# Side-chain replacements in a minibinder against a bacterial NTP pyrophosphohydrolase

The starting design was a 63-residue minibinder that laid its third strand alongside a strand of its target, a bacterial NTP pyrophosphohydrolase. All structures and outcomes described here were predicted by computation, and none was measured.

Target sequence: METRRSARLVIVDEDGRLLLFRYHDEHHAPFWATPGGELLPGESYLDAARRELREETGLNLQIGRLVEERDAVYAVARSTPARWLETYFLVHAPAQPAIRRDGWTEEENATITDWKWWRAEEMREQPACVFKPEWLPALLERLRS

Starting binder: MIKTYILEINGIKATVEIDVDDPDNFAIEIDEPGAEEVLLKVLDALEEKFGVNFDEFRERRKQ

Folding the sequences together gives this model.
């Protein structure tokens, strides 16, 4: 099974809100996940985090400490299953900065349908399965303390 | 209509989203390392439940 690597961005604003993107494609019910993406050849996780922050949000912010790691198998119809190794970096942002999407790929424009700065209280009101991974609300609560 | 099923195989949770009107359309997520055997068993369970065949997907996995 192929191993793939991604860097994810845990972007928290001054008011404790987490930035998530809403994804919708033909294989899933809509879900919310952090910005981020697969490493390019020759990149470190940190290199990818810096690039993805700029490309997916337009924000020019410092990448902070590693706050989580994930190791998962993901299999989707008509594709090849893969093991994903993901590294989650904290990013501190001002209160709800404007998000710029002009750096999005064609696939991102097709599959990302919204973004939202989530409060932890709002996330707790949702079924956990709308967040991928399901532990994102618990992560935000841990980071706020 | 996409429905979500939670399967437990060998103590490992697998989350399956599948279109019950078109069960060749699915997504499977297993948040555990070394989960290939679990994936194959999930496919077996879906074949039994929905009366479908995933041999093409299995062959693609081997390539």
């Amino acid at each position: 099974m192929e191993t793939r690597r991604s860097a994810r961005l845990v972007i928290v604003d001054e008011d404790g809100r987490l930035l998530l993107f809403r994804y919708h494609d033909e294989h899933h019910a809509p879900f919310w996940a952090t910005p981020g993406g697969e490493l390019l050849p020759g990149e470190s996780y940190l290199d990818a985090a810096r690039r993805e922050l700029r490309e997916e949000t337009g924000l020019n912010l410092q990448i902070g400490r590693l706050v989580e790691e994930r190791d998962a198998v993901y299999a989707v119809a008509r594709s090849t299953p893969a093991r994903w190794l993901e590294t989650y970096f904290l990013v501190h942002a001002p209160a709800q900065p404007a998000i710029r999407r002009d750096g999005w790929t064609e696939e991102e424009n097709a599959t990302i349908t919204d973004w939202k700065w989530w409060r932890a209280e709002e996330m707790r009101e949702q079924p956990a399965c709308v967040f991928k991974p399901e532990w994102l609300p618990a992560l935000l609560e841990r980071l706020r303390s | 209509m996409i429905k979500t099923y939670i399967l437990e195989i060998n103590g490992i949770k697998a989350t399956v989203e599948i279109d019950v009107d078109d069960p060749d359309n699915f997504a499977i997520e297993i948040d555990e390392p070394g989960a290939e055997e679990v994936l194959l068993k999930v496919l077996d369970a879906l074949e039994e439940k929905f009366g479908v065949n995933f041999d093409e997907f299995r062959e693609r996995r081997k390539q």

Binder residues F26, I28 and I30 made backbone hydrogen bonds with target A77, A75 and V73, respectively. Binder I2, E17, N25 and A27 met the target loop around H27 and H28, while the binder's helices covered target V73, A75, R78 and P81. Salt bridges linked binder K13 to target E134, binder E17 and E29 to target K132, and binder E29 and D31 to target R70.

## 1. E29V/R60Q

The mutant E29V/R60Q ranked better than the start and became the best design so far. On strand 3, valine gave up the glutamate's salt bridges to target R70 and K132 but stayed against target Y74. In helix 2, the arginine had leaned on target R78, whereas glutamine only grazed S79. Valine's preference for strands may have helped, as may removing a positive charge beside R78.

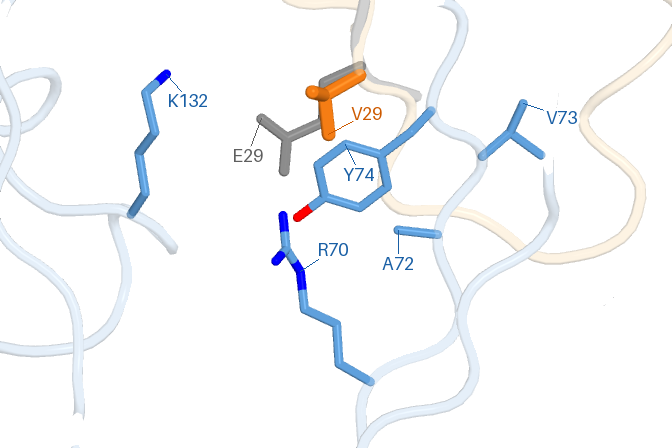
E29V, with the old side chain in gray, the new one in orange, and target residues including R70, Y74 and K132 in blue. In every panel, a dashed line is a polar contact in that particular model; the text goes by what most predictions agree on, which may be fewer bonds.

## 2. F26H

F26H ranked far worse than the best design so far. The phenylalanine on strand 3 had rested against target A77 and paired with its backbone; with histidine, the binder could not be placed reliably. A smaller, more polar ring probably supported this end of the strand pairing poorly.

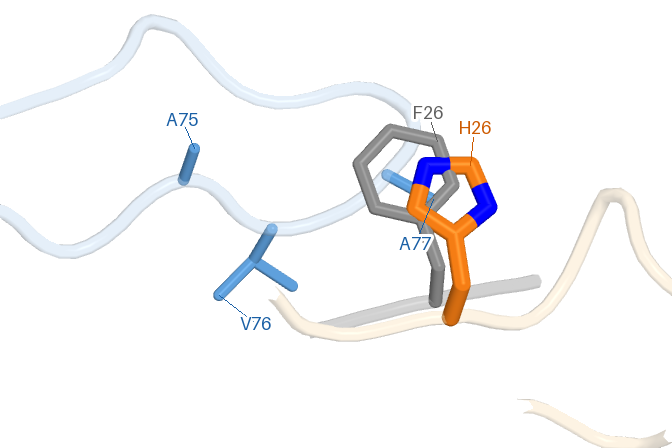
F26H, laid onto the earlier design's pose, beside target A75, V76 and A77.

## 3. R61M

With R61M, the design ranked better, and the replacement was carried forward. This helix 2 position lay against target P81 both before and after, so the gain came without a new partner. An uncharged, flexible methionine plausibly suited the nonpolar proline ring better than arginine did.

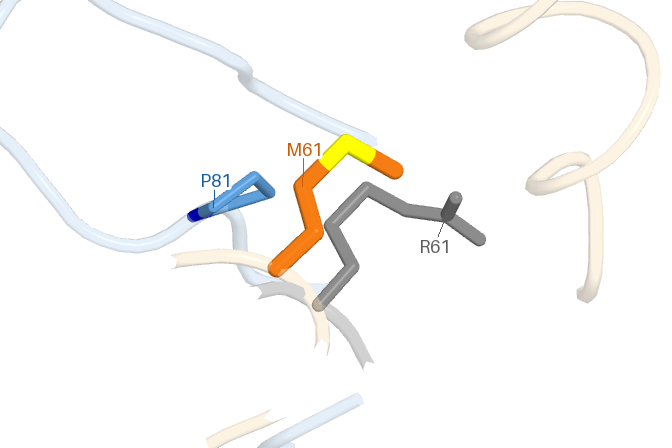
R61M next to target P81.

## 4. D24M

D24M left the ranking about the same and was not kept. In the loop before strand 3, aspartate and methionine alike only brushed target A77 and R78. The position seemed too peripheral for the loss of charge to matter.

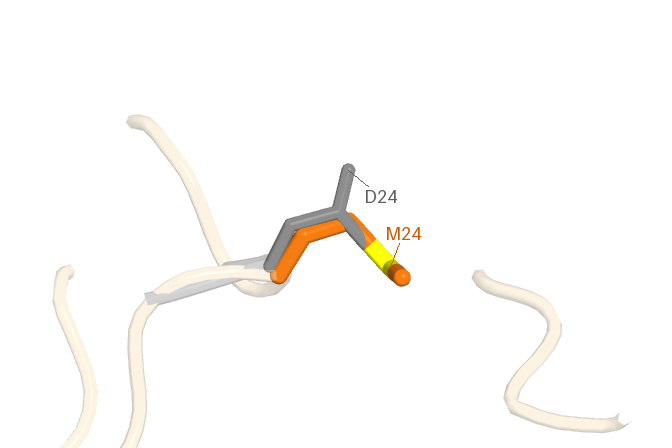
D24M, with no target residue near enough to be drawn.

## 5. V29E/E56I

The pair V29E/E56I ranked worse. Glutamate at binder position 29 recovered its salt bridges to target R70 and K132 and hydrogen-bonded to Y74, while position 56 in helix 2 made no lasting target contact in either form. Together with mutant 1, this suggested that valine served better here, perhaps because exposed salt bridges repay little of the cost of shedding water. Neither comparison isolated position 29, however, and E56I could have affected the binder's own fold.

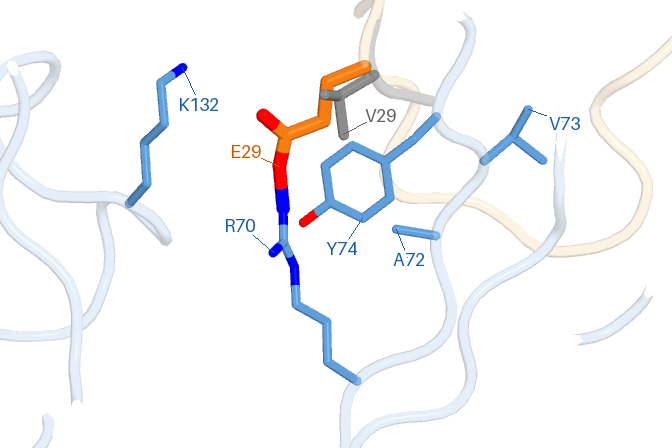
V29E among target R70, Y74 and K132.

## 6. D31I/P33R

D31I/P33R, in the loop after strand 3, ranked worse than the best design so far. Isoleucine exchanged the aspartate's salt bridge with target R70 for a backbone hydrogen bond to V73, and arginine bonded through its backbone to target D71, where proline had simply rested. Farther away, binder I2 and E17 came off target H28, and binder N25 lost its bond to target E26. The added strand pairing may have come at the expense of the hold on that target loop.

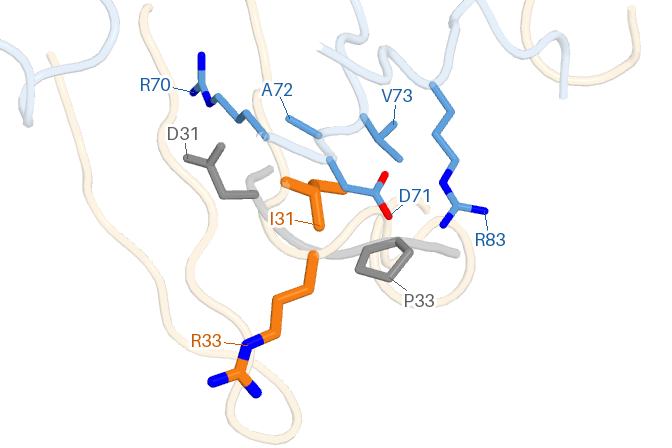
D31I/P33R with target R70, D71, V73 and R83.

## 7. E32Y/F57W

Combining E32Y with F57W gave a mutant that ranked worse. Binder E32 had only skimmed the target, whereas tyrosine lay against target D71, V73 and R83 and made a backbone bond to D71. In helix 2, tryptophan kept the phenylalanine's contacts with target A75 and P81, reached R78 and hydrogen-bonded to the S79 backbone. Meanwhile, binder D31 lost its salt bridge to target R70, and binder P33 left target D71. The larger rings may have displaced more useful contacts than they added, though neither could be blamed alone.

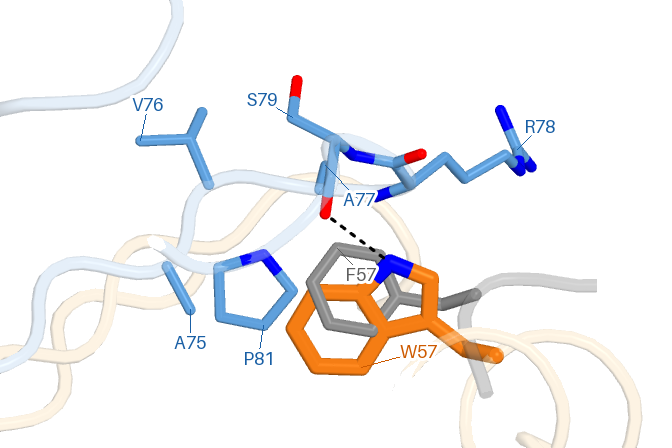
F57W beside target A75, R78, S79 and P81.

## 8. I28V/F57L

I28V/F57L ranked worse. Valine preserved the strand 3 backbone bond to target A75, but leucine in helix 2 touched only P81, where phenylalanine had spanned A75 and P81. Binder L39 also lost touch with P81, although the helices gained contacts with target M1 and V73. Shrinking both side chains probably left the nonpolar cluster around A75 underfilled.

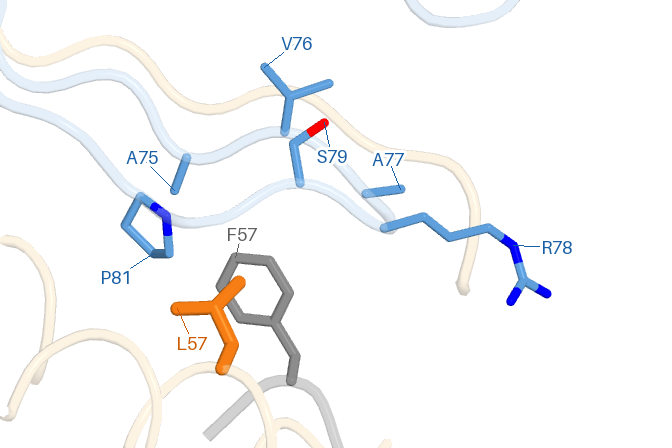
F57L near target A75 and P81.

## 9. N25E

On its own, N25E made the design rank worse. Just before strand 3, the asparagine had hydrogen-bonded to target H27 and the backbone of target E26. Glutamate still touched H27 but traded those bonds for a salt bridge with target R78, and binder E17 lost its hold on target H28 and A29. The amide, which can donate hydrogen bonds as a carboxylate cannot, appeared to be the better match for this loop.

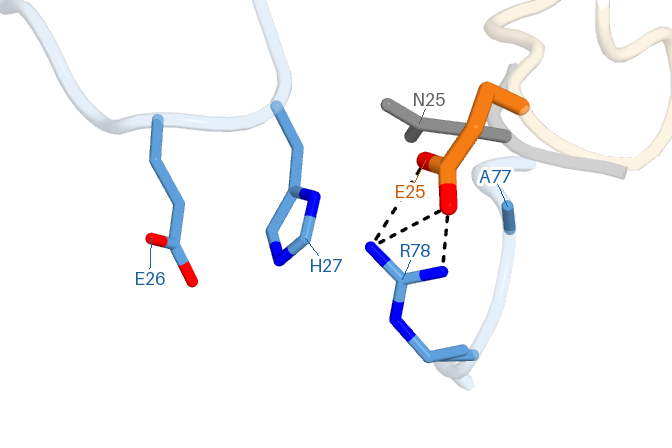
N25E with target E26, H27, A77 and R78.

## 10. I30L/P33R

The mutant I30L/P33R ranked worse than the best design so far. Leucine kept the strand 3 backbone bond to target V73 and also nestled against that residue. Arginine retained the proline's contact with target D71 and added a salt bridge to it, but came close to the positive charge of target R83. Both mutants carrying P33R fared poorly, which hinted that proline's rigidity was useful, although each included another replacement.

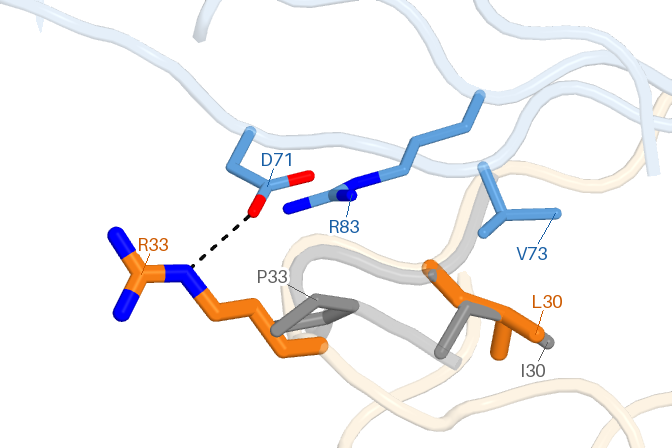
I30L/P33R beside target D71, V73 and R83.

## 11. F26I/A27M

With F26I/A27M, the ranking was far worse. These strand 3 neighbours had sat against target A77 and H28, respectively, and the mutant had no dependable binding position from which to read new contacts. As with F26H, losing the phenyl ring was a likely cause, but methionine might also have crowded H28.

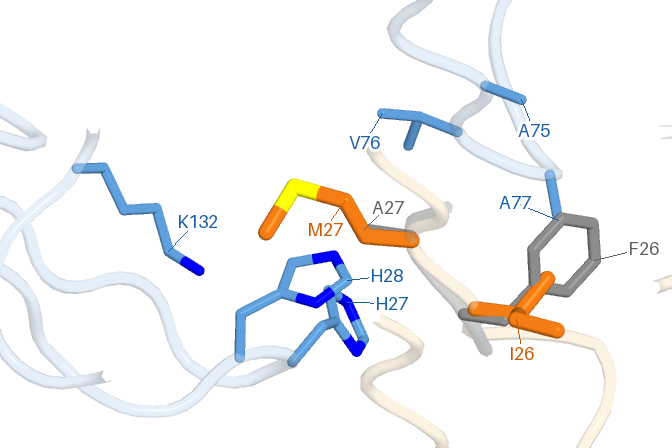
F26I/A27M with target H27, H28, A75 to A77 and K132.

## 12. K13N/E17M

K13N/E17M, both on strand 2, ranked far worse. Asparagine lost the lysine's salt bridge to target E134 and found no stable partner. Methionine merely lay against target K132, whereas glutamate had paired with its charge, touched H28 and hydrogen-bonded to the A29 backbone. This polar patch seemed important, though the share of each replacement remained unknown.

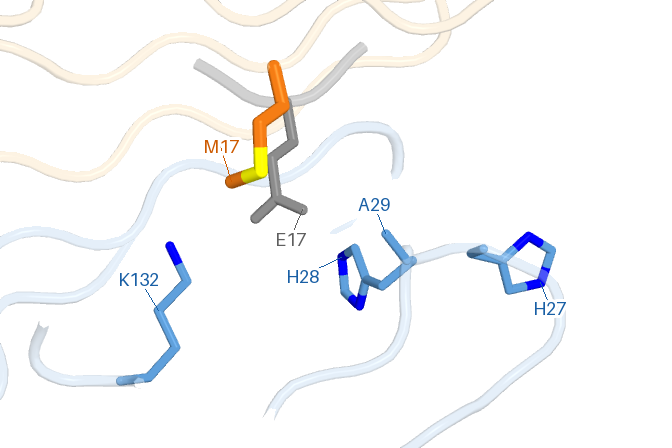
E17M among target H27, H28, A29 and K132.

## 13. F57Y

F57Y ranked better, making this mutant the best design so far. Tyrosine kept the ring's contacts from helix 2 to target A75 and P81, added V76, and hydrogen-bonded to the backbones of V76 and S79. Its hydroxyl probably satisfied exposed backbone groups with little change in shape. Tryptophan had also bonded to S79 in mutant 7, but with more bulk and with E32Y alongside.

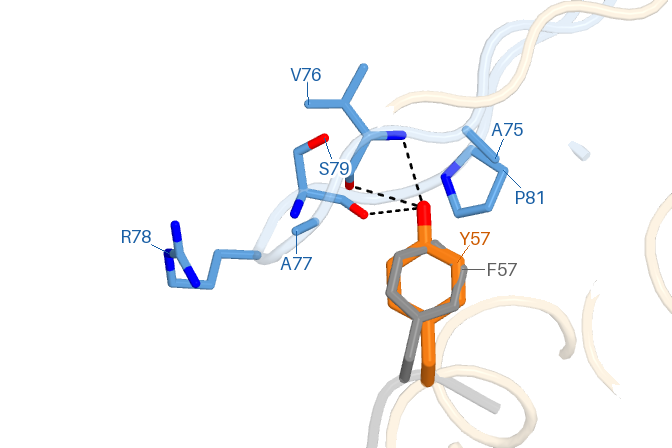
F57Y beside target A75, V76, S79 and P81.

## 14. E17D/L43F

Adding E17D/L43F produced a design that ranked better, and both replacements were kept. On strand 2, the shorter aspartate lost the salt bridge to target K132 but still held H28 and the A29 backbone. In helix 1, phenylalanine reached target A75, where leucine had made no consistent target contact. Binder F26 and I28 also closed onto A75, and binder A27 onto target H27. In exchange, binder Y57 gave up A75 and its bond to V76, and binder L39 left P81. Fuller burial of A75 was a plausible explanation, but the replacements were not tried separately.

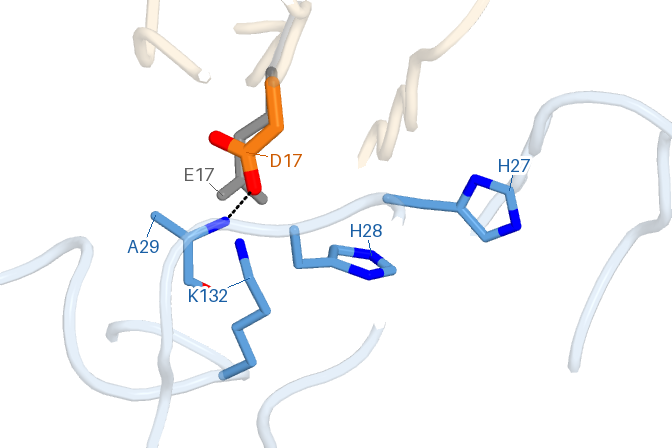
E17D among target H27, H28, A29 and K132.

## 15. I28N

I28N ranked far worse than the best design so far. In the middle of strand 3, isoleucine had both paired with the backbone of target A75 and pressed against that residue. With asparagine, the binder's placement became uncertain. A polar side chain with little preference for strands probably disturbed both the nonpolar cluster and the pairing.

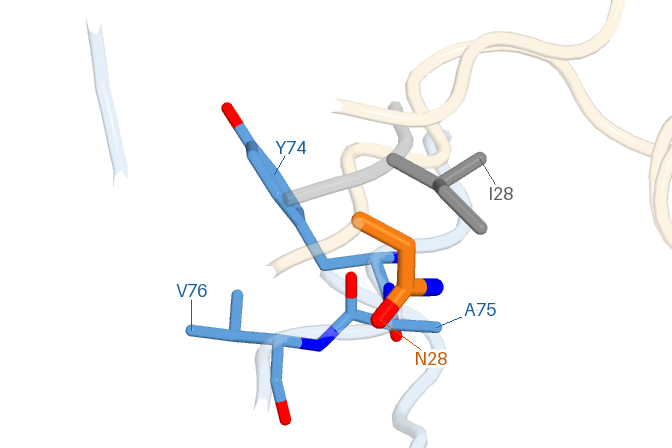
I28N, laid onto the earlier design's pose, beside target Y74, A75 and V76.

## 16. Q60N

The ranking was essentially unchanged by Q60N, which was not adopted. By this stage the helix 2 glutamine lay against target T80 and P81, and the shorter asparagine scarcely reached them. Those contacts apparently contributed little.

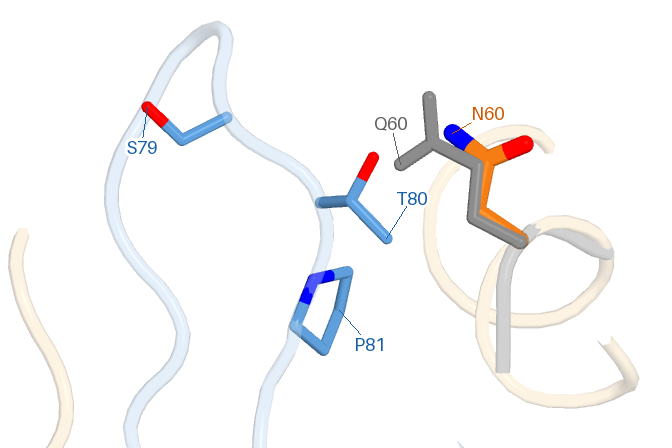
Q60N near target S79, T80 and P81.

## The final design and what the target favored

The best design overall was mutant 14, carrying E17D/E29V/L43F/F57Y/R60Q/R61M. It ranked far better than the start, and its interface was predicted with confidence.

Final binder: MIKTYILEINGIKATVDIDVDDPDNFAIVIDEPGAEEVLLKVFDALEEKFGVNFDEYREQMKQ

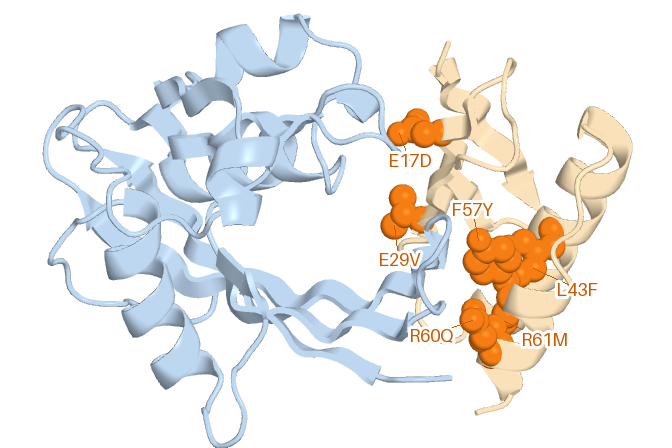
The whole final complex, with the target in pale blue, the binder in pale orange, and side chains that differ from the start as orange spheres.

The predictions favored a nonpolar binder strand, with F26, I28 and I30 paired to target A77, A75 and V73, and probably valine rather than glutamate at position 29 against target Y74. Around target A75 and P81, they favored aromatic and other uncharged side chains from the helices: F43, M61 and Y57, which in the final model hydrogen-bonded to the backbone of target R78.

On the flanks, the preferred designs kept specific polar partners: binder N25 for target E26 and H27, an acid at position 17 for the target A29 backbone, K13 for target E134, and D31 for target R70. Binder positions 24 and 60 tolerated the replacements tried.

The predictions argued most strongly against polar residues at binder positions 26 and 28, against F26I/A27M, and against removing the charges at 13 and 17 together. They also disfavored glutamate at 25, shrinking 28 and 57 together, and every mutant that altered the loop from 31 to 33. New salt bridges or extra contacts did not reliably improve the ranking, particularly when existing contacts were lost along the way.